The target is 2,4-dihydroxyhept-2-ene-1,7-dioic acid aldolase from Alphaproteobacteria, possibly a single domain of it.

Target sequence: METRLKSSATIPTTEAQRYMVQLCKHFGHKVPATFEGQEGRITFEMGEAAMRASPETLMIISQAADPEGLGRLEQVMASHLKRFAFREPDLAVDWRRGA

The binder is a 76-residue minibinder, starting as: SREVVRESARIIRRLLEEGASREERNRVMREIIRRLKAAGYPPVPFEYLIGLVDSNEVDDDDLENVLDYLEYLLEQ

The two are predicted to dock like this:
């Protein structure tokens, strides 16, 4: 039985769709990644990231089987998002576990 | 150097304005990435393009994203 740990972040930005697509395209050469409309999904070995873009926010829900894998997934998603968001140096990704 | 950044931005603007075939977009982007790397510019935020160039999948949104970054660099 798989019990999945969850973590979520809601990032205020007007560039949410742009960043979501960049994340999916970036990882899609190594792992399954898809996007359509305002939704995206990346399936890593350690877990899965699901994204929803709105005009004012990017929501990311990360899931993994254990806390270490979840932590790695959180760091991978946040670090790459910050790289793509070069015009938003103050962009913060605040993860909330259990959401 | 900043000259490679200005030249690359000019080239991308022309591709977007005139329209370019898929093959031309990917060929030009491959060369721009090569030149920027040789001039010491970091591959991020360009990393996602490396695979797209290899698979001939660079689209106009990708060109606009690179142009935006090059313009950001020129503003610094």
């Amino acid at each position: 039985m798989e019990t999945r740990l969850k973590s979520s972040a809601t990032i205020p930005t007007t560039e949410a769709q742009r960043y979501m697509v960049q994340l999916c395209k970036h990882f899609g050469h190594k792992v399954p990644a898809t996007f359509e409309g305002q939704e995206g999904r990346i399936t890593f070995e350690m877990g899965e990231a699901a994204m929803r873009a709105s005009p004012e926010t990017l929501m990311i829900i990360s899931q993994a089987a254990d806390p270490e894998g979840l932590g790695r997934l959180e760091q991978v998603m946040a670090s790459h998002l910050k790289r793509f968001a070069f015009r938003e140096p103050d962009l913060a990704v605040d993860w909330r576990r259990g959401a | 150097s900043r000259e490679v950044v200005r030249e690359s931005a000019r080239i991308i603007r022309r591709l977007l304005e005139e329209g370019a075939s898929r093959e031309e977009r990917n060929r030009v982007m491959r060369e721009i990435i090569r030149r920027l790397k040789a001039a010491g510019y970091p591959p991020v935020p360009f990393e996602y393009l490396i695979g797209l160039v290899d698979s001939n999948e660079v689209d106009d949104d990708d060109l606009e994203n690179v142009l935006d970054y090059l313009e950001y660099l020129l503003e610094q």

The target's site comprises helical residues Arg18, Gln22, Lys25, His26, Arg83 and Phe84, and loop residues His29, Phe86 and Arg87. The binder meets this basic, aromatic surface with helices 3 and 4 and nearby loops. All structures and outcomes here are computed predictions, not laboratory measurements. Each mutant is built on and compared with the template, the best design up to that point. Mutations are always in the binder.

The first mutant pairs Asp60Met with Tyr72His, both in helix 4. Asp60 has no lasting contact with the target, while Tyr72 lies against the target's Phe86 and Arg87. Predicted affinity goes up, and this mutant becomes the template. Met60 also stays clear of the target, His72 keeps only Phe86, and the binder's Tyr48 gains a hydrogen bond to the target's Gln22. The smaller ring may let the binder settle better, though either mutation could be responsible.

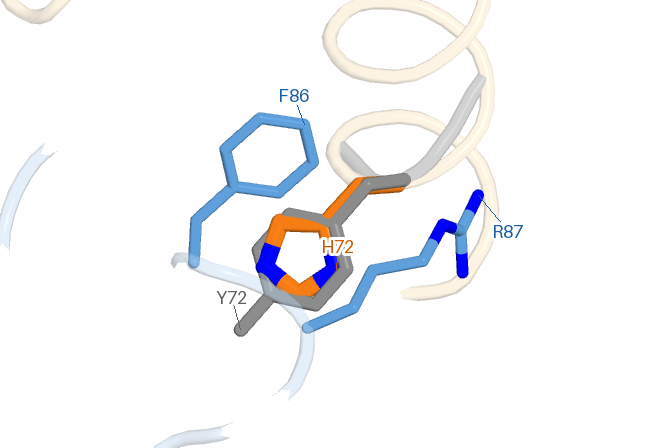
Tyr72His beside Phe86 and Arg87, with the old side chain gray, the new one orange and target residues blue. Each close-up shows one of several predicted models, with close polar atoms joined by dashes; the text goes by what most predictions agree on, which may be fewer bonds.

Val53Pro changes a helix 3 residue with no regular target contact, and Asn65Val replaces a helix 4 residue that touches and hydrogen-bonds to the target's Arg18. Predicted binding moves downward. Val65 still touches Arg18 but cannot hydrogen-bond to it. The binder's Pro45 and Leu52 pick up the target's Phe86 and His29, respectively, while the Tyr48 hydrogen bond disappears. Pro53 remains off the interface, but proline may distort the helix that carries Tyr48.

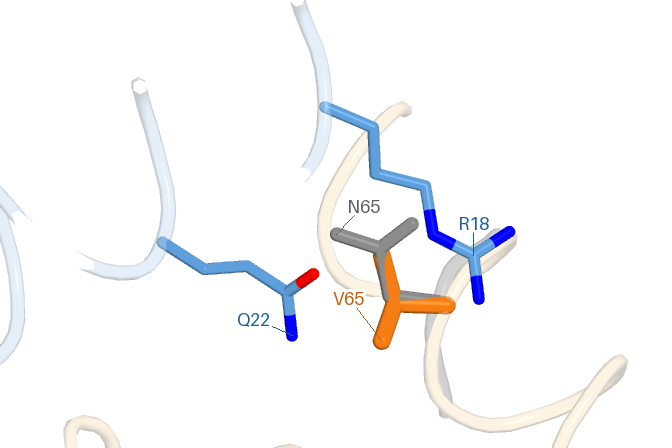
Asn65Val with the target's Arg18 and Gln22.

Pro45Phe alters a loop residue resting on the target's Arg83. It comes with Asp68Tyr in helix 4, where the aspartate forms salt bridges with the target's Arg18 and Arg87, hydrogen-bonds to Arg87 through backbone, and touches Phe86. The modelled grip loosens sharply. Phe45 shifts to Phe86, and the Tyr48 hydrogen bond is lost. Tyr68 keeps the same neighbors and hydrogen-bonds to Arg87, but forms no salt bridges. Removing a negative charge between arginines is a likely cost.

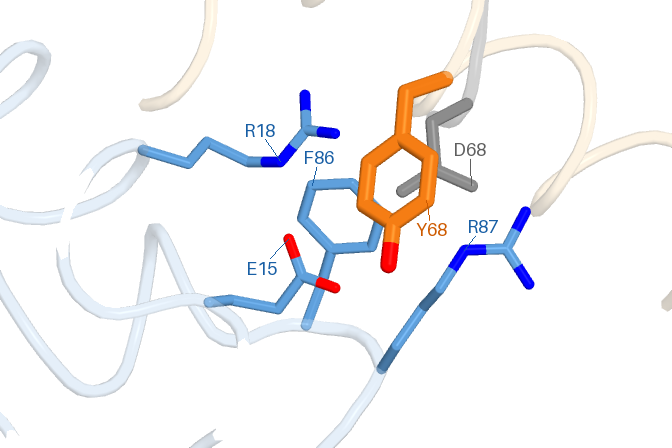
Asp68Tyr among the target's Glu15, Arg18, Phe86 and Arg87.

Leu52Tyr in helix 3 and Glu71Asp in helix 4 change peripheral residues: Leu52 grazes the target's Lys25 and His29, and Glu71 grazes its Arg87. This mutant is predicted to be a worse binder than the template. Tyr52 rests on Lys25, Asp71 stays marginal, and the binder's Pro45 reaches Phe86, but Tyr48 again loses its hydrogen bond. The new ring may nudge Tyr48, one helical turn away, out of position.

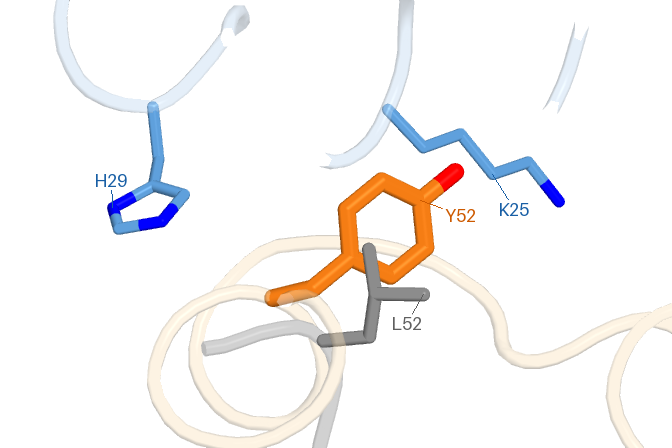
Leu52Tyr near the target's Lys25 and His29.

Tyr48Leu and Tyr69Glu replace two aromatic rings. Tyr48, in helix 3, sits against the target's Gln22, Lys25, His26 and Phe84 and hydrogen-bonds to Gln22, while Tyr69, in helix 4, leans on the target's Phe86. Once both are introduced, predicted binding becomes far weaker. No reliable bound arrangement emerges, so new contacts cannot be read. Leucine lacks tyrosine's flat face and hydroxyl, and glutamate probably makes a poor neighbor for a phenyl ring.

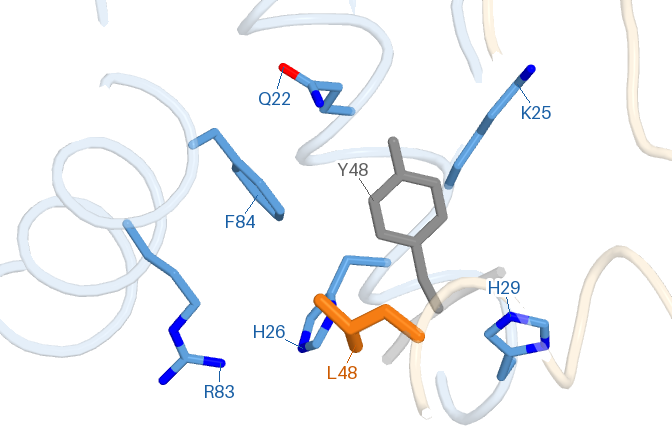
Tyr48Leu laid onto the template's pose, with the target's Gln22, Lys25, His26, His29, Arg83 and Phe84.

Tyr48Ala shortens the same tyrosine, and His72Trp enlarges the ring that touches the target's Phe86. This mutant should bind far less tightly than the template. Its placement on the target is uncertain. Alanine would leave the space between the target's Gln22, His26 and Phe84 largely empty, a plausible cause, although crowding by Trp72 may contribute.

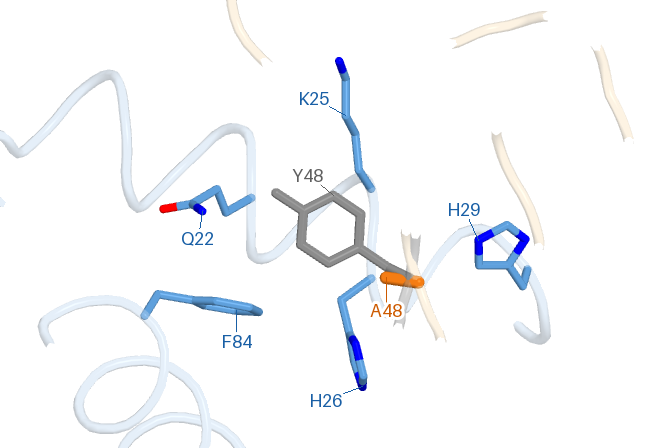
Tyr48Ala overlaid on the template's pose, with the target's Gln22, Lys25, His26, His29 and Phe84.

Gly51Phe adds a side chain in helix 3, where glycine only brushes the target's His29. Alongside it, Asn65Val again replaces the asparagine bonded to the target's Arg18. Predicted affinity goes up, and both mutations join the template. Phe51 lies against His29, and Val65 touches both Arg18 and Gln22. The ring probably fills unused space, and replacing glycine may steady the helix. Since Val65 is acceptable here, Val53Pro looks the likelier cause of the earlier decline, though valine's own benefit is not established.

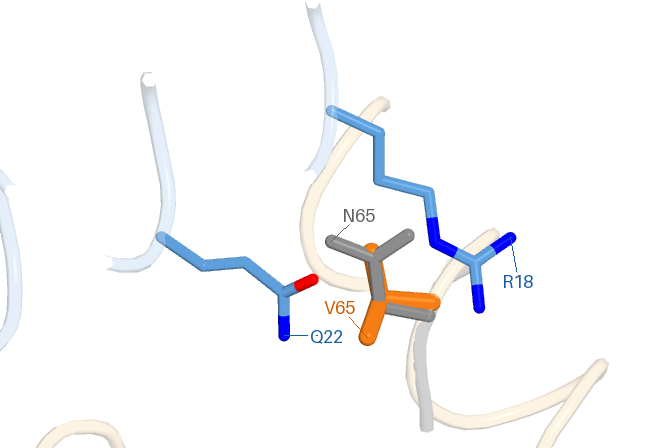
Asn65Val, as paired with Gly51Phe, beside the target's Arg18 and Gln22.

Val44Gly removes a loop side chain that rests on the target's Arg83, and Asp61Gln changes a helix 4 residue with no persistent target contact. Predicted binding shows no clear movement, so the template stays. Gly44 hardly reaches Arg83, and the binder's Phe46 loses the contact it makes with Phe86 in the template, while Gln61 hydrogen-bonds to the target's Gln17. These changes may be individually minor, or they may cancel.

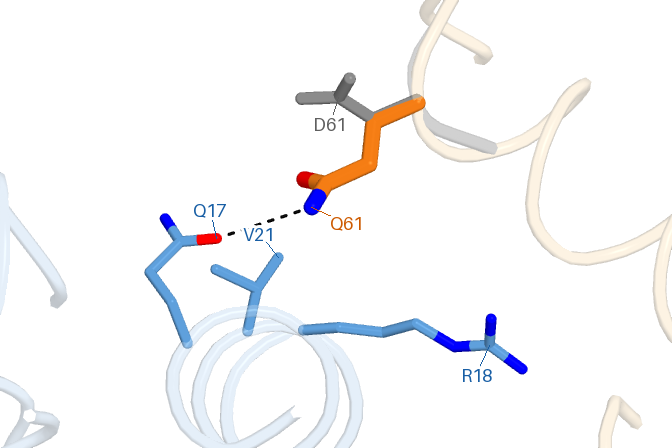
Asp61Gln near the target's Gln17, Arg18 and Val21.

Glu47Asp shortens the helix 3 acid that pairs with the target's Arg83, and Asn56Glu changes a loop residue away from the interface. The modelled grip neither tightens nor loosens appreciably, and neither mutation is kept. Asp47 preserves the salt bridge and adds a hydrogen bond to the target's His26, Phe46 reaches the target's Phe84, and Glu56 finds no partner. Either length of acid appears to serve Arg83.

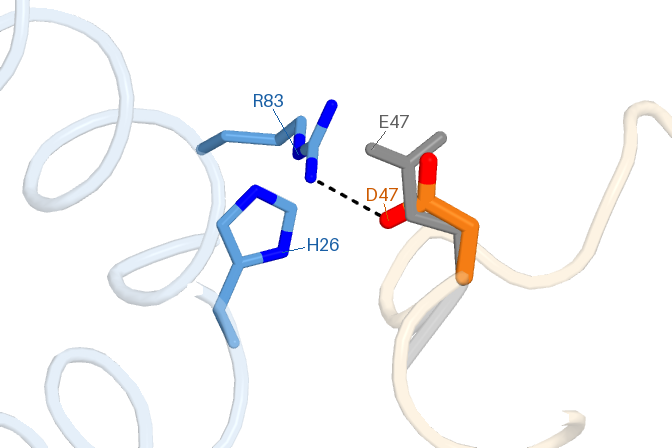
Glu47Asp with the target's His26 and Arg83.

Asp62Trp and Val65His both lie in helix 4. Asp62 forms a salt bridge with the target's Lys25, and Val65 sits against its Arg18 and Gln22. This mutant is predicted to be a much worse binder than the template. It has no dependable docked structure. Tryptophan takes away a countercharge for Lys25, and histidine puts a polar ring where a compact side chain fitted, so either could be at fault.

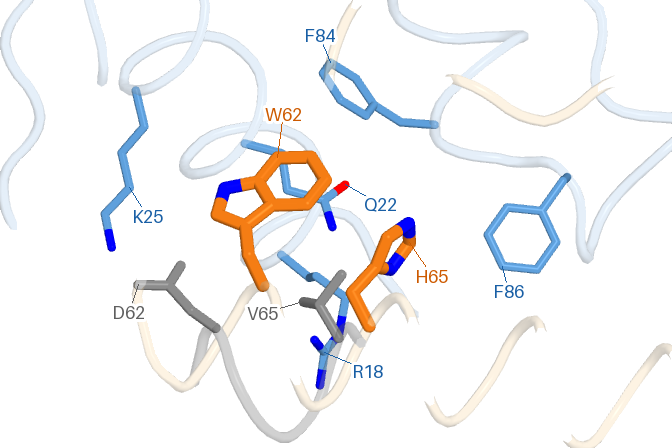
Val65His and Asp62Trp with the target's Arg18, Gln22, Lys25, Phe84 and Phe86.

Phe51Tyr adds a hydroxyl to the ring on the target's His29, while Asp62Val replaces the acid facing its Lys25. With these mutations, the design is expected to become a far weaker binder. Again the complex cannot be placed with confidence. Both uncharged replacements for Asp62 accompany a large drop, suggesting that the salt bridge matters, but the hydroxyl could also be costly.

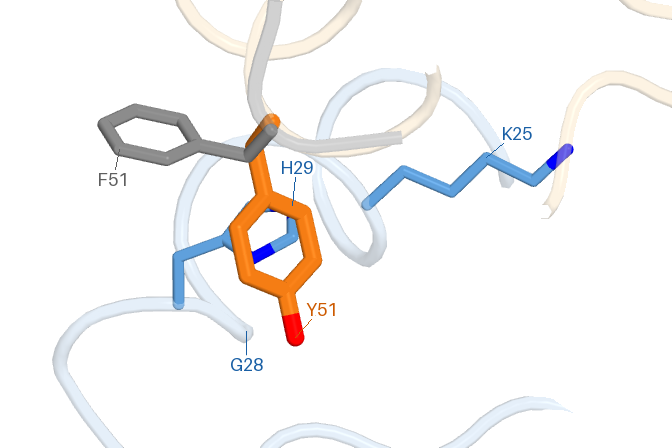
Phe51Tyr laid onto the template's pose, near the target's Lys25, Gly28 and His29.

Tyr41Val and Val44Gly are both loop mutations. Tyr41 makes no sustained target contact, and Val44 touches the target's Arg83. The mutant should bind about as well as the template, which is retained. Val41 stays off the target, Gly44 only skims Arg83, and the binder's Pro45 takes over from Phe46 on the target's Phe86. A second neutral result with Gly44 suggests that the valine contributes little.

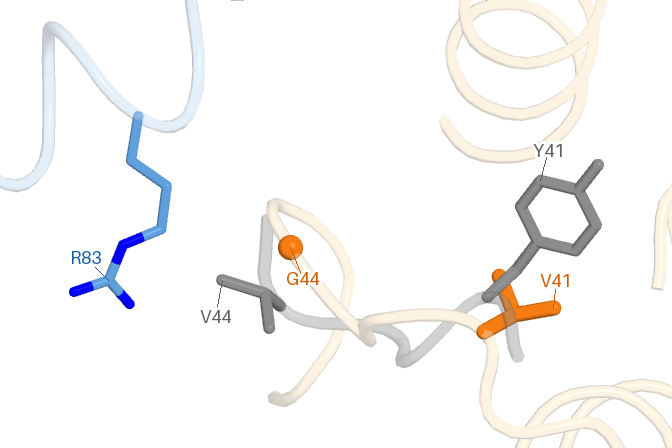
Val44Gly and Tyr41Val with the target's Arg83.

Phe51Tyr now comes with Val65Trp, changing the ring on the target's His29 and the small side chain on its Arg18 and Gln22. Predicted affinity goes down steeply. Tyr51 keeps His29, and Trp65 extends its reach to the target's Phe84 and Phe86. However, the binder's Phe46 leaves Phe86, and Asp68 no longer lies snugly against Arg18. The indole may gain its contacts by displacing better ones, although Tyr51 has now appeared in two large declines.

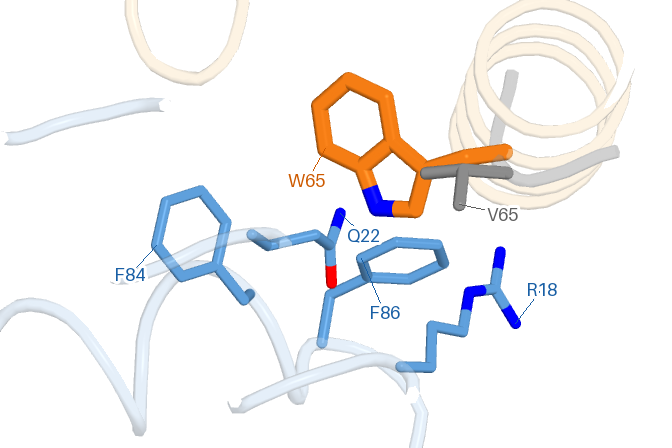
Val65Trp among the target's Arg18, Gln22, Phe84 and Phe86.

Tyr48Trp enlarges the ring bonded to the target's Gln22, and Asp68Asn neutralizes the acid between its Arg18 and Arg87. Predicted binding heads strongly downward. Trp48 touches the same residues as tyrosine but lacks the hydrogen bond. Asn68 keeps Phe86 and hydrogen-bonds to Arg87, yet loses Arg18 and the salt bridges. The binder's Asp61 and Glu64 pair with Arg18 instead, apparently without making up the loss. Similar size and packing seem insufficient when the polar chemistry changes.

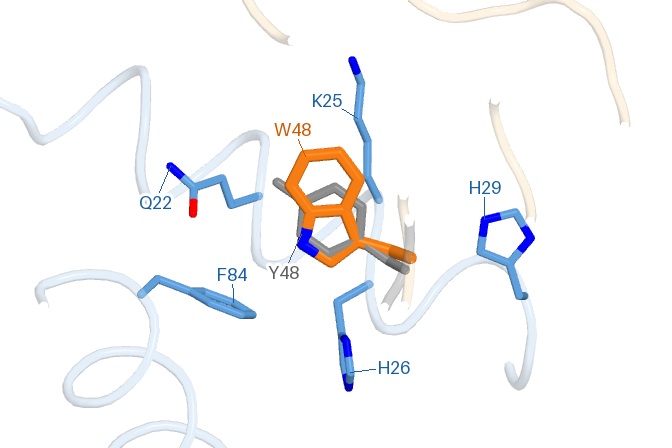
Tyr48Trp with the target's Gln22, Lys25, His26, His29 and Phe84.

Val65Ala and Tyr69Ala trim adjacent turns of helix 4, where Val65 meets the target's Arg18 and Gln22 and Tyr69 meets its Phe86. The modelled grip loosens greatly. No convincing bound structure results. Alanine suits a helix well, so lost packing is a likelier explanation than lost helicity, though the two positions' shares cannot be separated.

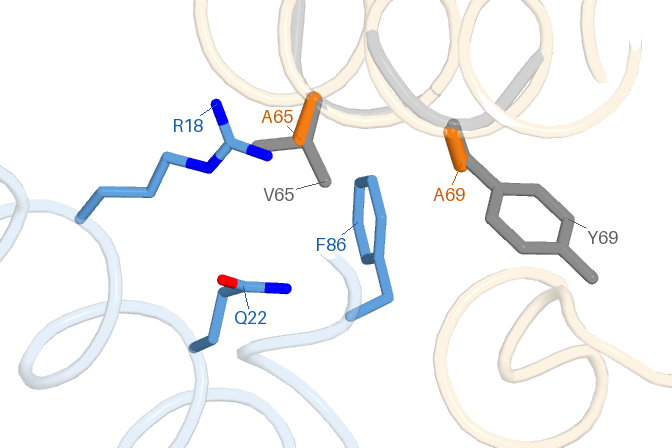
Val65Ala and Tyr69Ala overlaid on the template's pose, with the target's Arg18, Gln22 and Phe86.

Val65Lys and Tyr69Thr put polar side chains at those same positions facing the target's Arg18, Gln22 and Phe86. This mutant is predicted to be a far worse binder than the template. Its position on the target is unresolved. Lysine would bring positive charge close to Arg18, and threonine, like glutamate and alanine before it, offers Phe86 no ring.

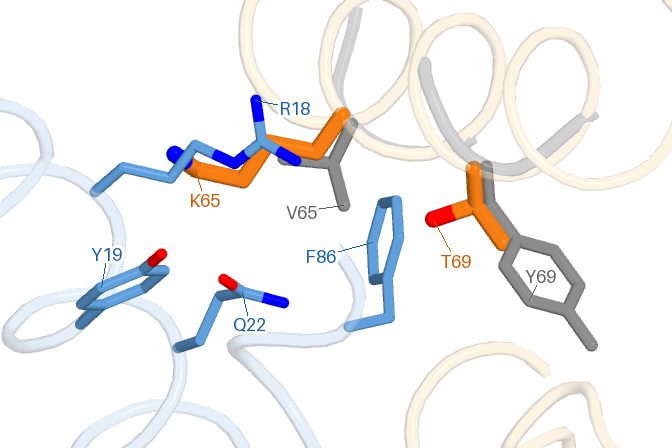
Val65Lys and Tyr69Thr laid onto the template's pose, with the target's Arg18, Tyr19, Gln22 and Phe86.

Phe46Tyr modifies a loop residue on the target's Phe86, and Asp68Ile makes the partner of its Arg18 and Arg87 hydrophobic. Once these are introduced, computed binding becomes much weaker. Tyr46 drifts off the target. Ile68 touches Arg18 and Phe86 but loses Arg87 entirely, and the binder's Glu75 also loses its salt bridge to Arg87. Because Phe46 leaves Phe86 in neutral mutants too, the missing acid is the stronger suspect.

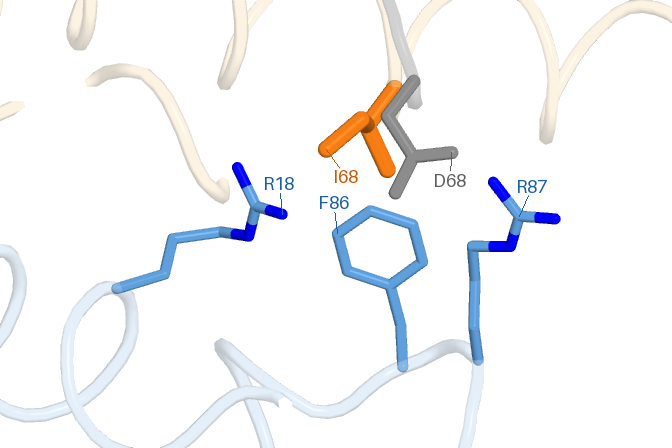
Asp68Ile with the target's Arg18, Phe86 and Arg87.

Glu47Trp replaces the acid paired with the target's Arg83, and His72Glu replaces the ring on its Phe86. The mutant should bind much less tightly than the template. It yields no trustworthy complex. Unlike aspartate at position 47, tryptophan cannot keep the salt bridge, and Glu72 removes aromatic cover from Phe86. Both are plausible costs.

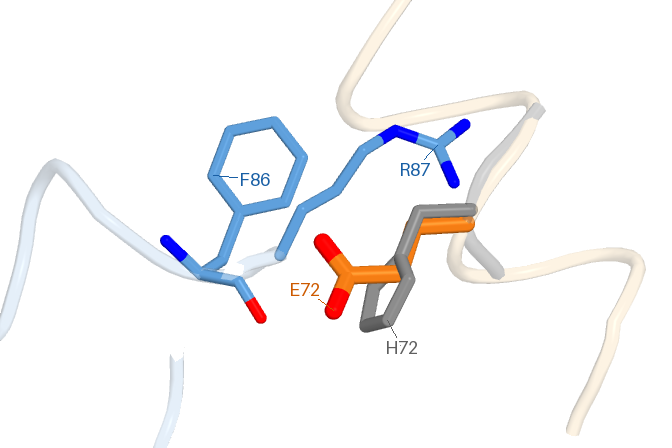
His72Glu overlaid on the template's pose, near the target's Phe86 and Arg87.

The best design overall carries Gly51Phe, Asp60Met, Asn65Val and Tyr72His. It is predicted to bind far better than the starting design, with a confidently modelled interface.

Final sequence: SREVVRESARIIRRLLEEGASREERNRVMREIIRRLKAAGYPPVPFEYLIFLVDSNEVDMDDLEVVLDYLEHLLEQ

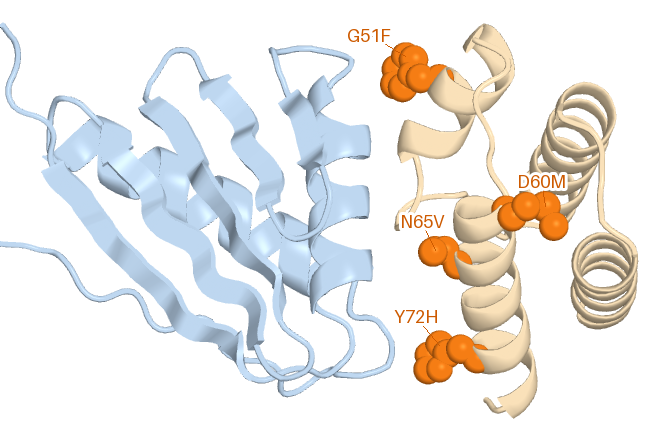
The whole final complex, with the target pale blue, the binder pale orange and side chains that differ from the start as orange spheres.

For this target, the predictions favor acids facing its basic residues and well-fitted rings against its aromatic ones. Every mutant changes two positions, so individual preferences remain inferences. The favored binder has Asp68 between the target's Arg18 and Arg87, Asp62 at Lys25, and glutamate or aspartate at position 47 for Arg83. The binder's Asp59 and Glu75 add salt bridges to Lys25 and Arg87, respectively, but are untested.

Among the binder's rings, the predictions favor Tyr48 against the target's Gln22, Lys25, His26 and Phe84, with its hydrogen bond to Gln22 intact. They also favor Phe51 on the target's His29, and Tyr69 and His72 around its Phe86. Binder position 65 suits a compact, uncharged side chain such as valine, while positions 41, 44, 56 and 61 appear tolerant.

The predictions argue against neutralizing the binder's acids at 47, 62 or 68, replacing Tyr48 or Tyr69, putting bulk or positive charge at 65, and introducing proline at 53. Tyrosine at 51 or 52 and tryptophan or glutamate at 72 are also suspect. Extra contacts are not expected to help when they cost an existing salt bridge or hydrogen bond.